An antibody Fv against a Bacillota chemotaxis protein

A helical tyrosine, offering a ring for packing and a hydroxyl for hydrogen bonding, stood at the heart of the site on this chemotaxis protein from Bacillota. All structures and changes in binding described here were computed, not measured at the bench.

Target sequence: MKVEFLNPFVYAGLKVLASEAGLKSVVSDKPQMRKAIATLHAVNVVIGVMGSVQGLVVYGMELHMAKGIIRAMTGQDFPITDPMAESALGELANLITGYASGTLEQAGWPSRISPPRIVRGTGVRFANSAINMLTVPIITELGQITIYLALREVHPAARATGSEGPTGGMTG

Starting Fv: VH: QVQLQQSGAELVKPGASVKLSCKASGYTFPNNQINWVRQRPEQGLEWIGWIDPDLGIIQYNEKFKGKATLTTDTSSSTAYMQLSRLTSEDSAVYFCARYNQTSAFEYWGQGTLVTVSA VL: DIVMTQSPATLSVTPGDRVSLSCRASQSGIFVLHWYQQKSHESPRLLIKYADQRASGIPSRFSGSGSGSDFTLSINSVEPEDVGVYYCQNFVIILRTFGAGTKLELK

Modelled complex:
Amino acid sequence: MKVEFLNPFVYAGLKVLASEAGLKSVVSDKPQMRKAIATLHAVNVVIGVMGSVQGLVVYGMELHMAKGIIRAMTGQDFPITDPMAESALGELANLITGYASGTLEQAGWPSRISPPRIVRGTGVRFANSAINMLTVPIITELGQITIYLALREVHPAARATGSEGPTGGMTG
Amino acid sequence: QVQLQQSGAELVKPGASVKLSCKASGYTFPNNQINWVRQRPEQGLEWIGWIDPDLGIIQYNEKFKGKATLTTDTSSSTAYMQLSRLTSEDSAVYFCARYNQTSAFEYWGQGTLVTVSA
Amino acid sequence: DIVMTQSPATLSVTPGDRVSLSCRASQSGIFVLHWYQQKSHESPRLLIKYADQRASGIPSRFSGSGSGSDFTLSINSVEPEDVGVYYCQNFVIILRTFGAGTKLELK
Repeated sequence: MKVEFLNPFVYAGLKVLASEAGLKSVVSDKPQMRKAIATLHAVNVVIGVMGSVQGLVVYGMELHMAKGIIRAMTGQDFPITDPMAESALGELANLITGYASGTLEQAGWPSRISPPRIVRGTGVRFANSAINMLTVPIITELGQITIYLALREVHPAARATGSEGPTGGMTG
Repeated sequence: QVQLQQSGAELVKPGASVKLSCKASGYTFPNNQINWVRQRPEQGLEWIGWIDPDLGIIQYNEKFKGKATLTTDTSSSTAYMQLSRLTSEDSAVYFCARYNQTSAFEYWGQGTLVTVSA
Repeated sequence: DIVMTQSPATLSVTPGDRVSLSCRASQSGIFVLHWYQQKSHESPRLLIKYADQRASGIPSRFSGSGSGSDFTLSINSVEPEDVGVYYCQNFVIILRTFGAGTKLELK
């Protein structure tokens, strides 16, 4: 895990939560390294990152935080299973990850992101074995959202010959 | 060119407050954090906090919560730091610095000397 | 919290010397490391970002290395204008901690 990728995601989280959910009190807490193999929250949004940076980003939160975000973004309350609720949470995660990806590109790490995948409940595996993740809680007046990063820099030679590709075959 | 122009030296009495300014030019002010750093006489650098001028997001060093208050005025491209309940321990040079999310503190103001004297 | 320990506190050198300044974190941690130079009566100047990348306009005699908890700033041929104090900085979103500095002086 390359620690240089941490600050772009945390800052993006702070900015997007403030702008899209109208939050006035957003701060990050201490980053931690933790091993994880499966989802740890009631609501988890998973995004893949590809290109010069590869891996996973997970946005984890409890139900009350998710409901607060949905109401703030849509102006209405929706059940967590409603397509509008999933669309709002996915859009939030996509905005955070896209902003961070743009910052990484400006810093010399061009990358692309996958569509968000919403996973409800704990214990849903996202890896074959436990992986090291950088974790950062973001604390707001609505509650907490935690960013999990399992990202690595990909060597240019490995990108040209390897199992990943930033090719046009994957849409942005 | 990016410039951060800080307000002039302050001589204040214990218990007072002072408000320091940092006027930015040569870049899009709301898009970059302003960081504040203290340097007491014959001592190193201490980070105080940062503010995002666009949305007013603030992160303080815990040591300075209640001592420092960060604000901005985007119409004048100016960041402010208010220091309250001053004591002699607050006598220092105070710097502002820009962070653009892709570099460290590349641009610094010239510093403002604050002297707290009975 | 992570304490950044710089050594030596003072380094006396002759122009042309190769020098190394040490910065050690109290434990391996999650942070980015930067190096700054501060000359007398001046604002700090960014030298090295991300442990090993020279900032714009920094002479090639300056280089950075290290990872985990141990970092080094190297000057491969000291010049008289390099006199000053050198700070390392632990840089994370919630805390940006400077080391106490290494004073570089001639003779």

Binder residues are marked HC (heavy chain) or LC (light chain), and unmarked residues belong to the target. Numbering runs sequentially along each chain rather than following an antibody scheme.

In the starting model, Tyr11 lay against HC Gln33, HC Trp50 and HC Gln101 and hydrogen-bonded to HC Asp52. Nearby, Lys15 formed salt bridges with HC Asp52 and HC Asp54. The light chain covered the beginning of the same helix and the stretch from Ser28 to Met33.

1. The first variant combined HC W50Y, L55D and Q101D with LC I30L, and predicted affinity fell sharply. Originally, HC Trp50 and HC Leu55 in CDR-H2 had lined the helix from Tyr11 to Ser19, HC Gln101 had met Tyr11, and LC Ile30 had rested on Pro31, Gln32, Met33 and Leu134. The variant could not be placed reliably, so no single mutation could be blamed.

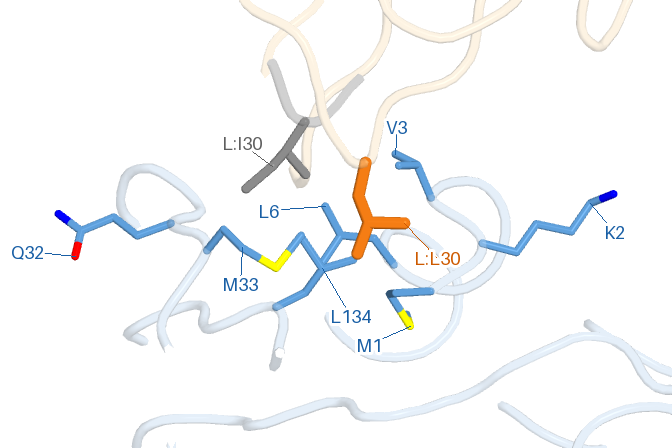
LC I30L is overlaid on the earlier pose near Gln32, Met33 and Leu134, with the old side chain gray, the new one orange and target residues blue. The close-ups each come from a single predicted structure, whose polar contacts are dashed; the text goes by what most predictions agree on, which may be fewer bonds.

2. LC I94K, alone in CDR-L3, caused a large decrease in predicted affinity. The isoleucine had lain along Ser28, Asp29, Lys30 and Pro31, where a strand runs into a loop. No dependable pose emerged, but a long, charged side chain plausibly packed poorly there and was unwelcome beside Lys30.

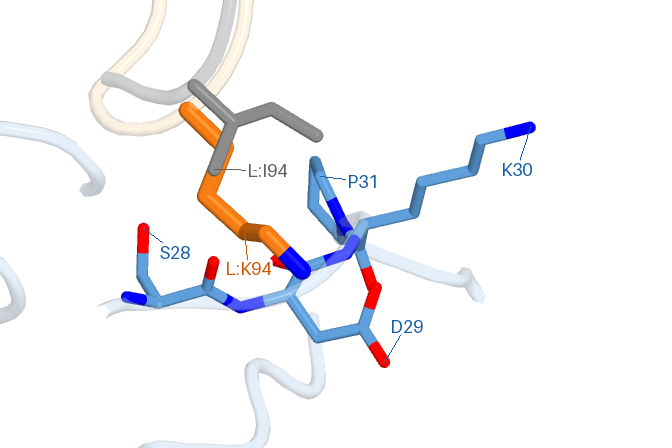
LC I94K is superimposed on the earlier pose beside Ser28 through Pro31.

3. With HC Q33Y, L55D and Q59A plus LC V32W, predicted affinity fell steeply. Larger rings replaced HC Gln33 against Tyr11 and LC Val32 against Val3 and Glu4, while a charge replaced HC Leu55. Alanine could not supply the hydrogen bond from HC Gln59 to the Ser28 backbone. Crowding or lost contacts may have contributed, but the pose was uncertain. The starting design remained the running best.

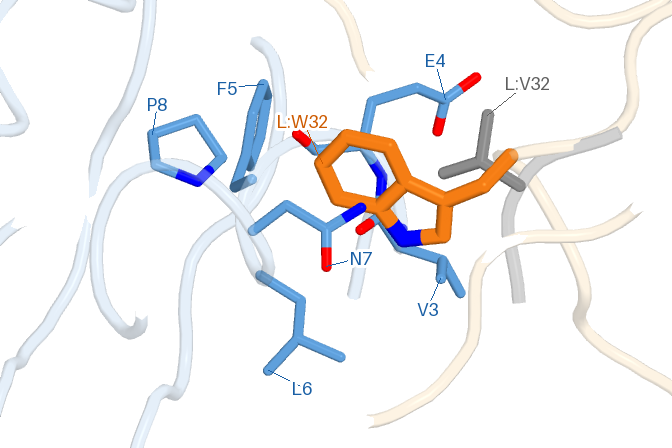
LC V32W is laid onto the earlier pose next to Val3, Glu4 and Asn7.

4. HC Q33P and Q101L came with LC F31I and I93L, and predicted affinity rose. HC Pro33 stayed against Tyr11, while HC Leu101 in CDR-H3 reached beyond it to Asn7, Pro8 and Thr103. LC Leu93 kept the backbone hydrogen bond to Asn7 and the contact with Val10, adding packing against Asn7 and Tyr11. LC Ile31 lacked the phenylalanine's faint touch on Val3, and HC Tyr99 gained a hydrogen bond to Asn7. Fuller nonpolar coverage of the helix probably helped, though no mutation was isolated. All four were carried forward.

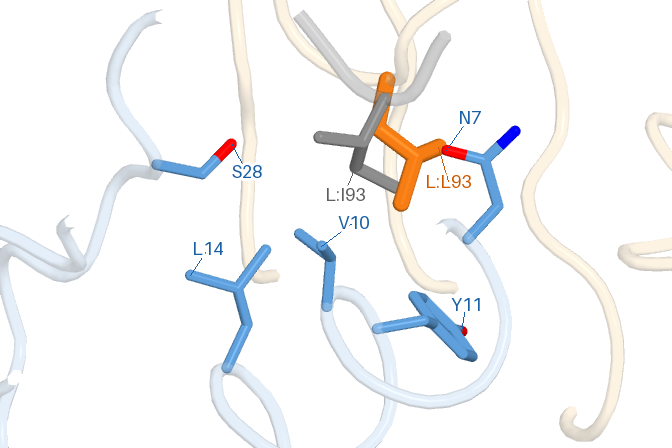
LC I93L is shown with Asn7, Val10, Tyr11 and Leu14.

5. LC L95G in CDR-L3 left predicted affinity essentially unchanged. Its contact with Lys30 disappeared, as did those of HC Thr102 with Trp109 and LC Gln53 with Glu4, while LC Phe91 gained a backbone hydrogen bond to Asn7. These changes may have balanced out, and the running best kept its leucine.

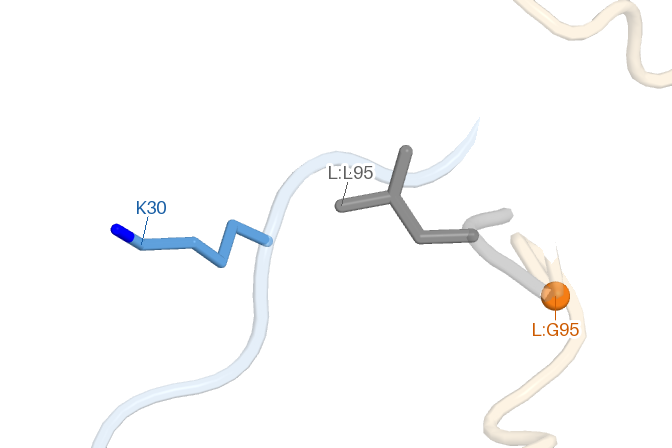
LC L95G is shown beside Lys30.

6. Predicted affinity increased with HC Y99L in CDR-H3. The tyrosine had packed against Asn7 and hydrogen-bonded to it, whereas leucine made no lasting target contact. Meanwhile, the LC Phe91 backbone bonded to Asn7 and HC Leu55 reached Ser19, although HC Asp52 and HC Leu101 gave up some packing. Removing the ring may have let CDR-L3 settle more comfortably around Asn7. This variant became the running best.

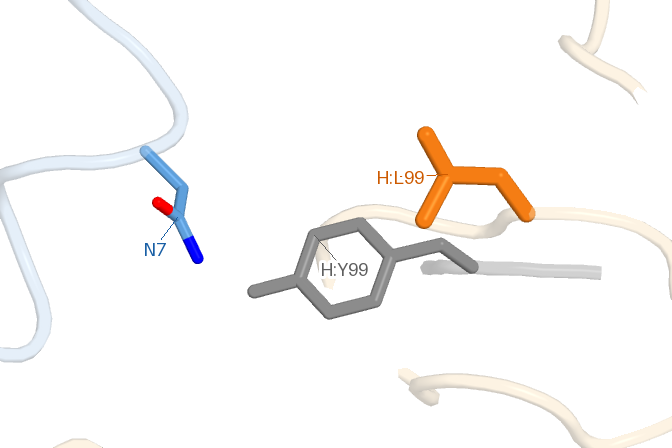
HC Y99L is shown beside Asn7.

7. HC L55Y together with LC R54S, L93V and I94T decreased predicted affinity. HC Tyr55 added Ala18 to the leucine's contacts, and LC position 54 stayed off the target. In CDR-L3, LC Val93 no longer reached Tyr11, and LC Thr94 let go of Lys30 and Pro31. HC Leu101 also traded Tyr11 and Thr103 for Gln106. Thinner packing by CDR-L3 was a plausible cause, though not an isolated one.

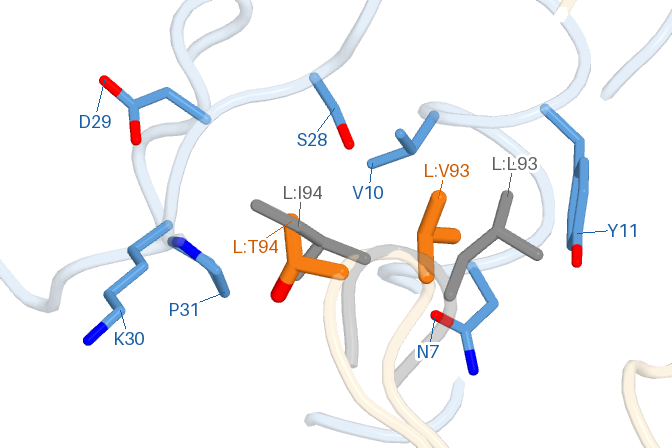
LC L93V and I94T appear with Asn7, Val10, Tyr11 and Ser28 through Pro31.

8. The single mutation LC I94S made predicted affinity fall a long way. Of the stretch from Ser28 to Pro31, serine touched only Asp29. Across the interface, HC Leu101 slid from Tyr11 and Thr103 to Gln106 and Ala107. The isoleucine's nonpolar bulk therefore seemed both to cover the loop and to help seat the Fv.

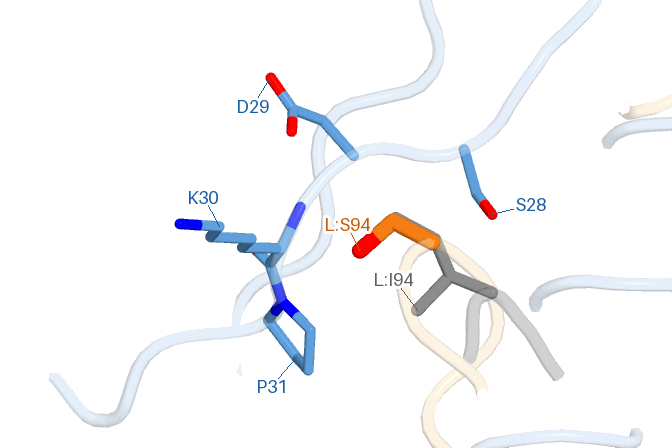
LC I94S is shown with Ser28, Asp29, Lys30 and Pro31.

9. HC I57L joined LC Y50T, F91I and I94L, and predicted affinity decreased greatly. The pose shifted, with LC Leu94 lying on Val10 and Tyr11 instead of the loop. HC Leu57 kept Leu14 and Ala18 but lost Lys15 and Val26, LC Thr50 left Glu4, and LC Ile91 only grazed Asn7, without the backbone hydrogen bond. Shape may thus have mattered at LC position 94, although the other mutations could also have caused the shift.

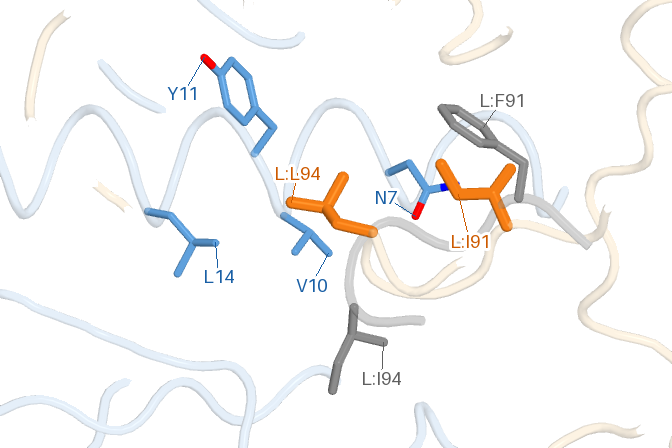
LC I94L and F91I appear near Asn7, Val10 and Tyr11, with the old binder laid onto the new pose.

10. For HC D52N and T102I with LC F91P and L93M, predicted affinity fell heavily. HC Asp52 had engaged Tyr11 and Lys15, HC Thr102 had touched Ala107, and both LC residues had made backbone hydrogen bonds to Asn7. Asparagine cannot form a salt bridge, and proline might have distorted CDR-L3, but there was no trustworthy pose to confirm either explanation.

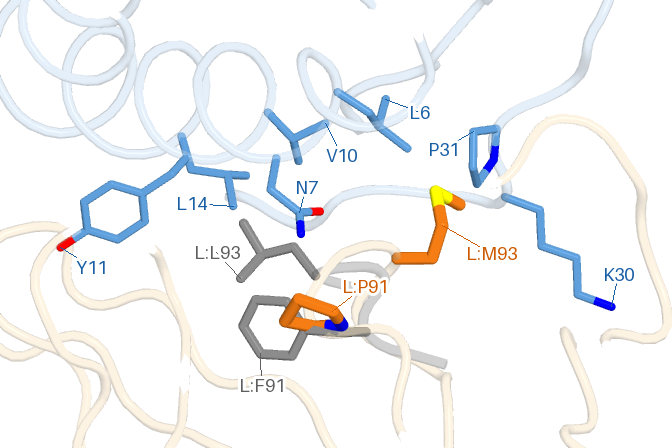
LC L93M and F91P are overlaid on the earlier pose near Asn7, Val10 and Tyr11.

11. A variant carrying HC L55G and I58T with LC Y50A and V92L showed a decrease in predicted affinity. LC Ala50 still met Glu4, and LC Leu92 still met Pro31. In CDR-H2, however, HC Gly55 gave up Lys15 and Ser19, and HC Thr58 lost a glancing contact with Val26 and Val27. Uncovering the helix was the most visible cost, though not necessarily the only one.

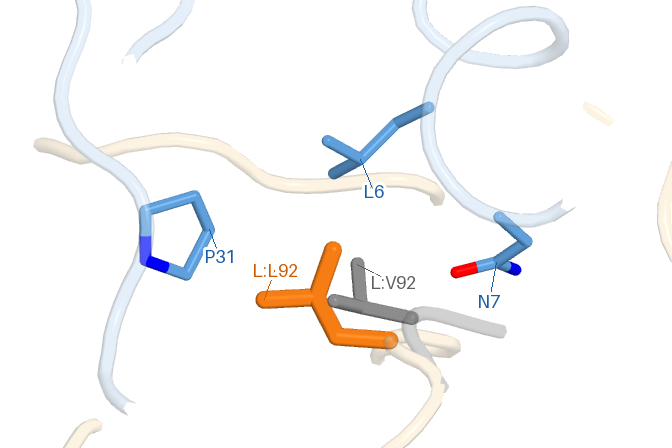
LC V92L is shown with Leu6, Asn7 and Pro31.

12. HC L55W and Q59M, combined with LC G29V and I94L, produced a large fall in predicted affinity. The mutations added bulk by Lys15 and Ser19 and near Val3, removed the amide that bonded to Ser28, and reshaped the side chain lying on the target loop. No convincing pose remained to separate these effects.

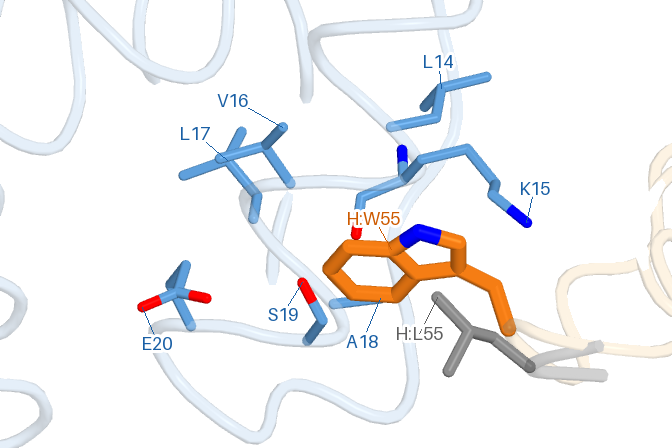
HC L55W is laid onto the earlier pose beside Lys15, Ala18 and Ser19.

13. After HC D54I, L55E and T102A plus LC I31P, predicted affinity decreased sharply. HC Asp54 had paired with Lys15, and HC Leu55 had lain against it. HC Thr102 had met Ala107, while LC Ile31 had merely brushed Val3. Moving the acid one position along may not have replaced the salt bridge, but the new contacts were unresolved.

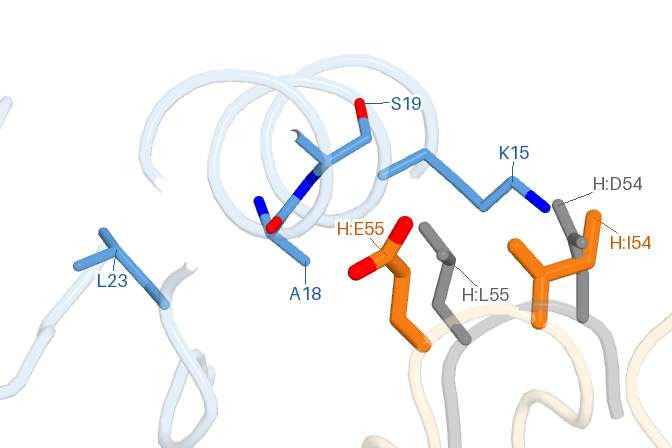
HC L55E and D54I are superimposed on the earlier pose near Lys15, Ala18 and Ser19.

14. HC D52N, D54Y, I57V and T102D were made together, and predicted affinity fell far below that of the running best. Lys15 lost its acidic partners, the side chain over Leu14 and Ala18 was shortened, and a charge replaced the threonine by Ala107. The missing salt bridges were a reasonable suspect, though the variant had no reliable placement.

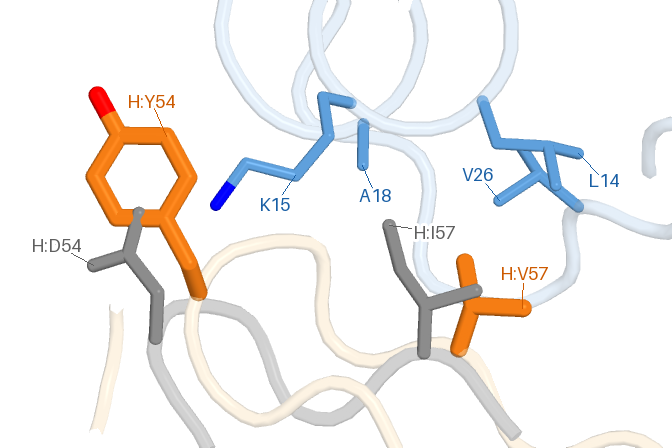
HC I57V and D54Y are overlaid on the earlier pose with Leu14, Lys15, Ala18 and Val26.

15. With LC I31V in CDR-L1, predicted affinity rose, and the mutation was kept. Valine, like isoleucine, only skimmed Val3. LC Leu93 regained packing against Asn7, but the contacts did not clearly explain the gain.

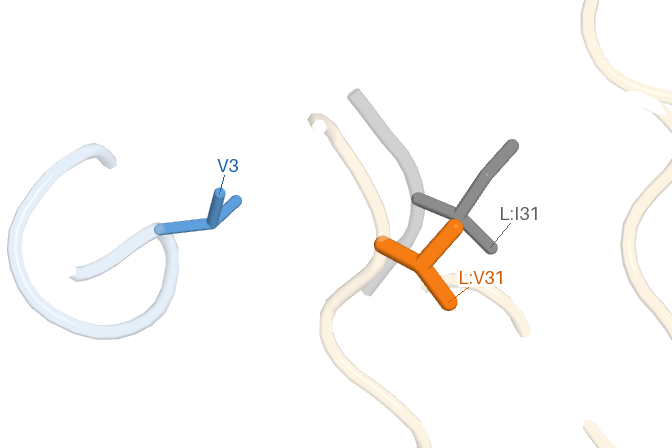
LC I31V is shown beside Val3.

The best design overall was variant 15, with a confidently modelled interface and a predicted affinity far above that of the start. Relative to the starting Fv, it carried HC Q33P, Y99L and Q101L, and LC F31V and I93L.

Final Fv: VH: QVQLQQSGAELVKPGASVKLSCKASGYTFPNNPINWVRQRPEQGLEWIGWIDPDLGIIQYNEKFKGKATLTTDTSSSTAYMQLSRLTSEDSAVYFCARLNLTSAFEYWGQGTLVTVSA VL: DIVMTQSPATLSVTPGDRVSLSCRASQSGIVVLHWYQQKSHESPRLLIKYADQRASGIPSRFSGSGSGSDFTLSINSVEPEDVGVYYCQNFVLILRTFGAGTKLELK

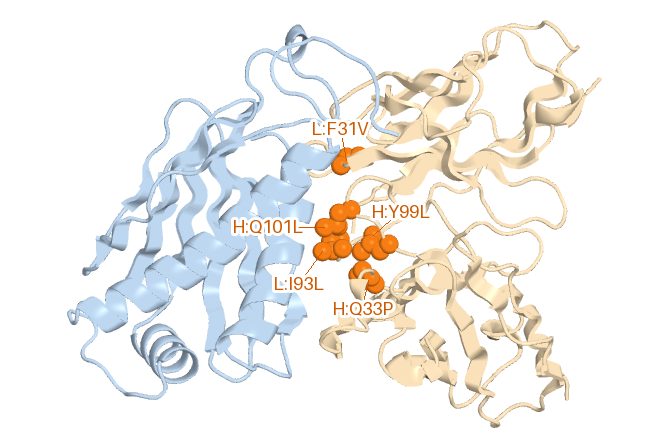
The whole final complex shows the target in pale blue and the binder in pale orange, with side chains that differ from the start as orange spheres.

The predictions favored a largely nonpolar enclosure for Tyr11, built from HC Pro33, HC Trp50, HC Leu101 and LC Leu93. Beside it, the favored designs kept acids at HC positions 52 and 54 for Lys15, and aliphatic side chains at HC positions 55 and 57 along the helix and at LC position 30 against Met33 and Leu134, although these were only changed in combinations. Asn7 was best served by the CDR-L3 backbone, with leucine preferred to tyrosine at HC position 99. At the rim, valine was preferred to isoleucine at LC position 31.

The clearest preference was for isoleucine at LC position 94, lying along Ser28 to Pro31, where lysine or serine alone cost much predicted affinity. The predictions argued against charged or small polar residues there and, less directly, against stripping away the partners of Lys15 or thinning the packing around Tyr11.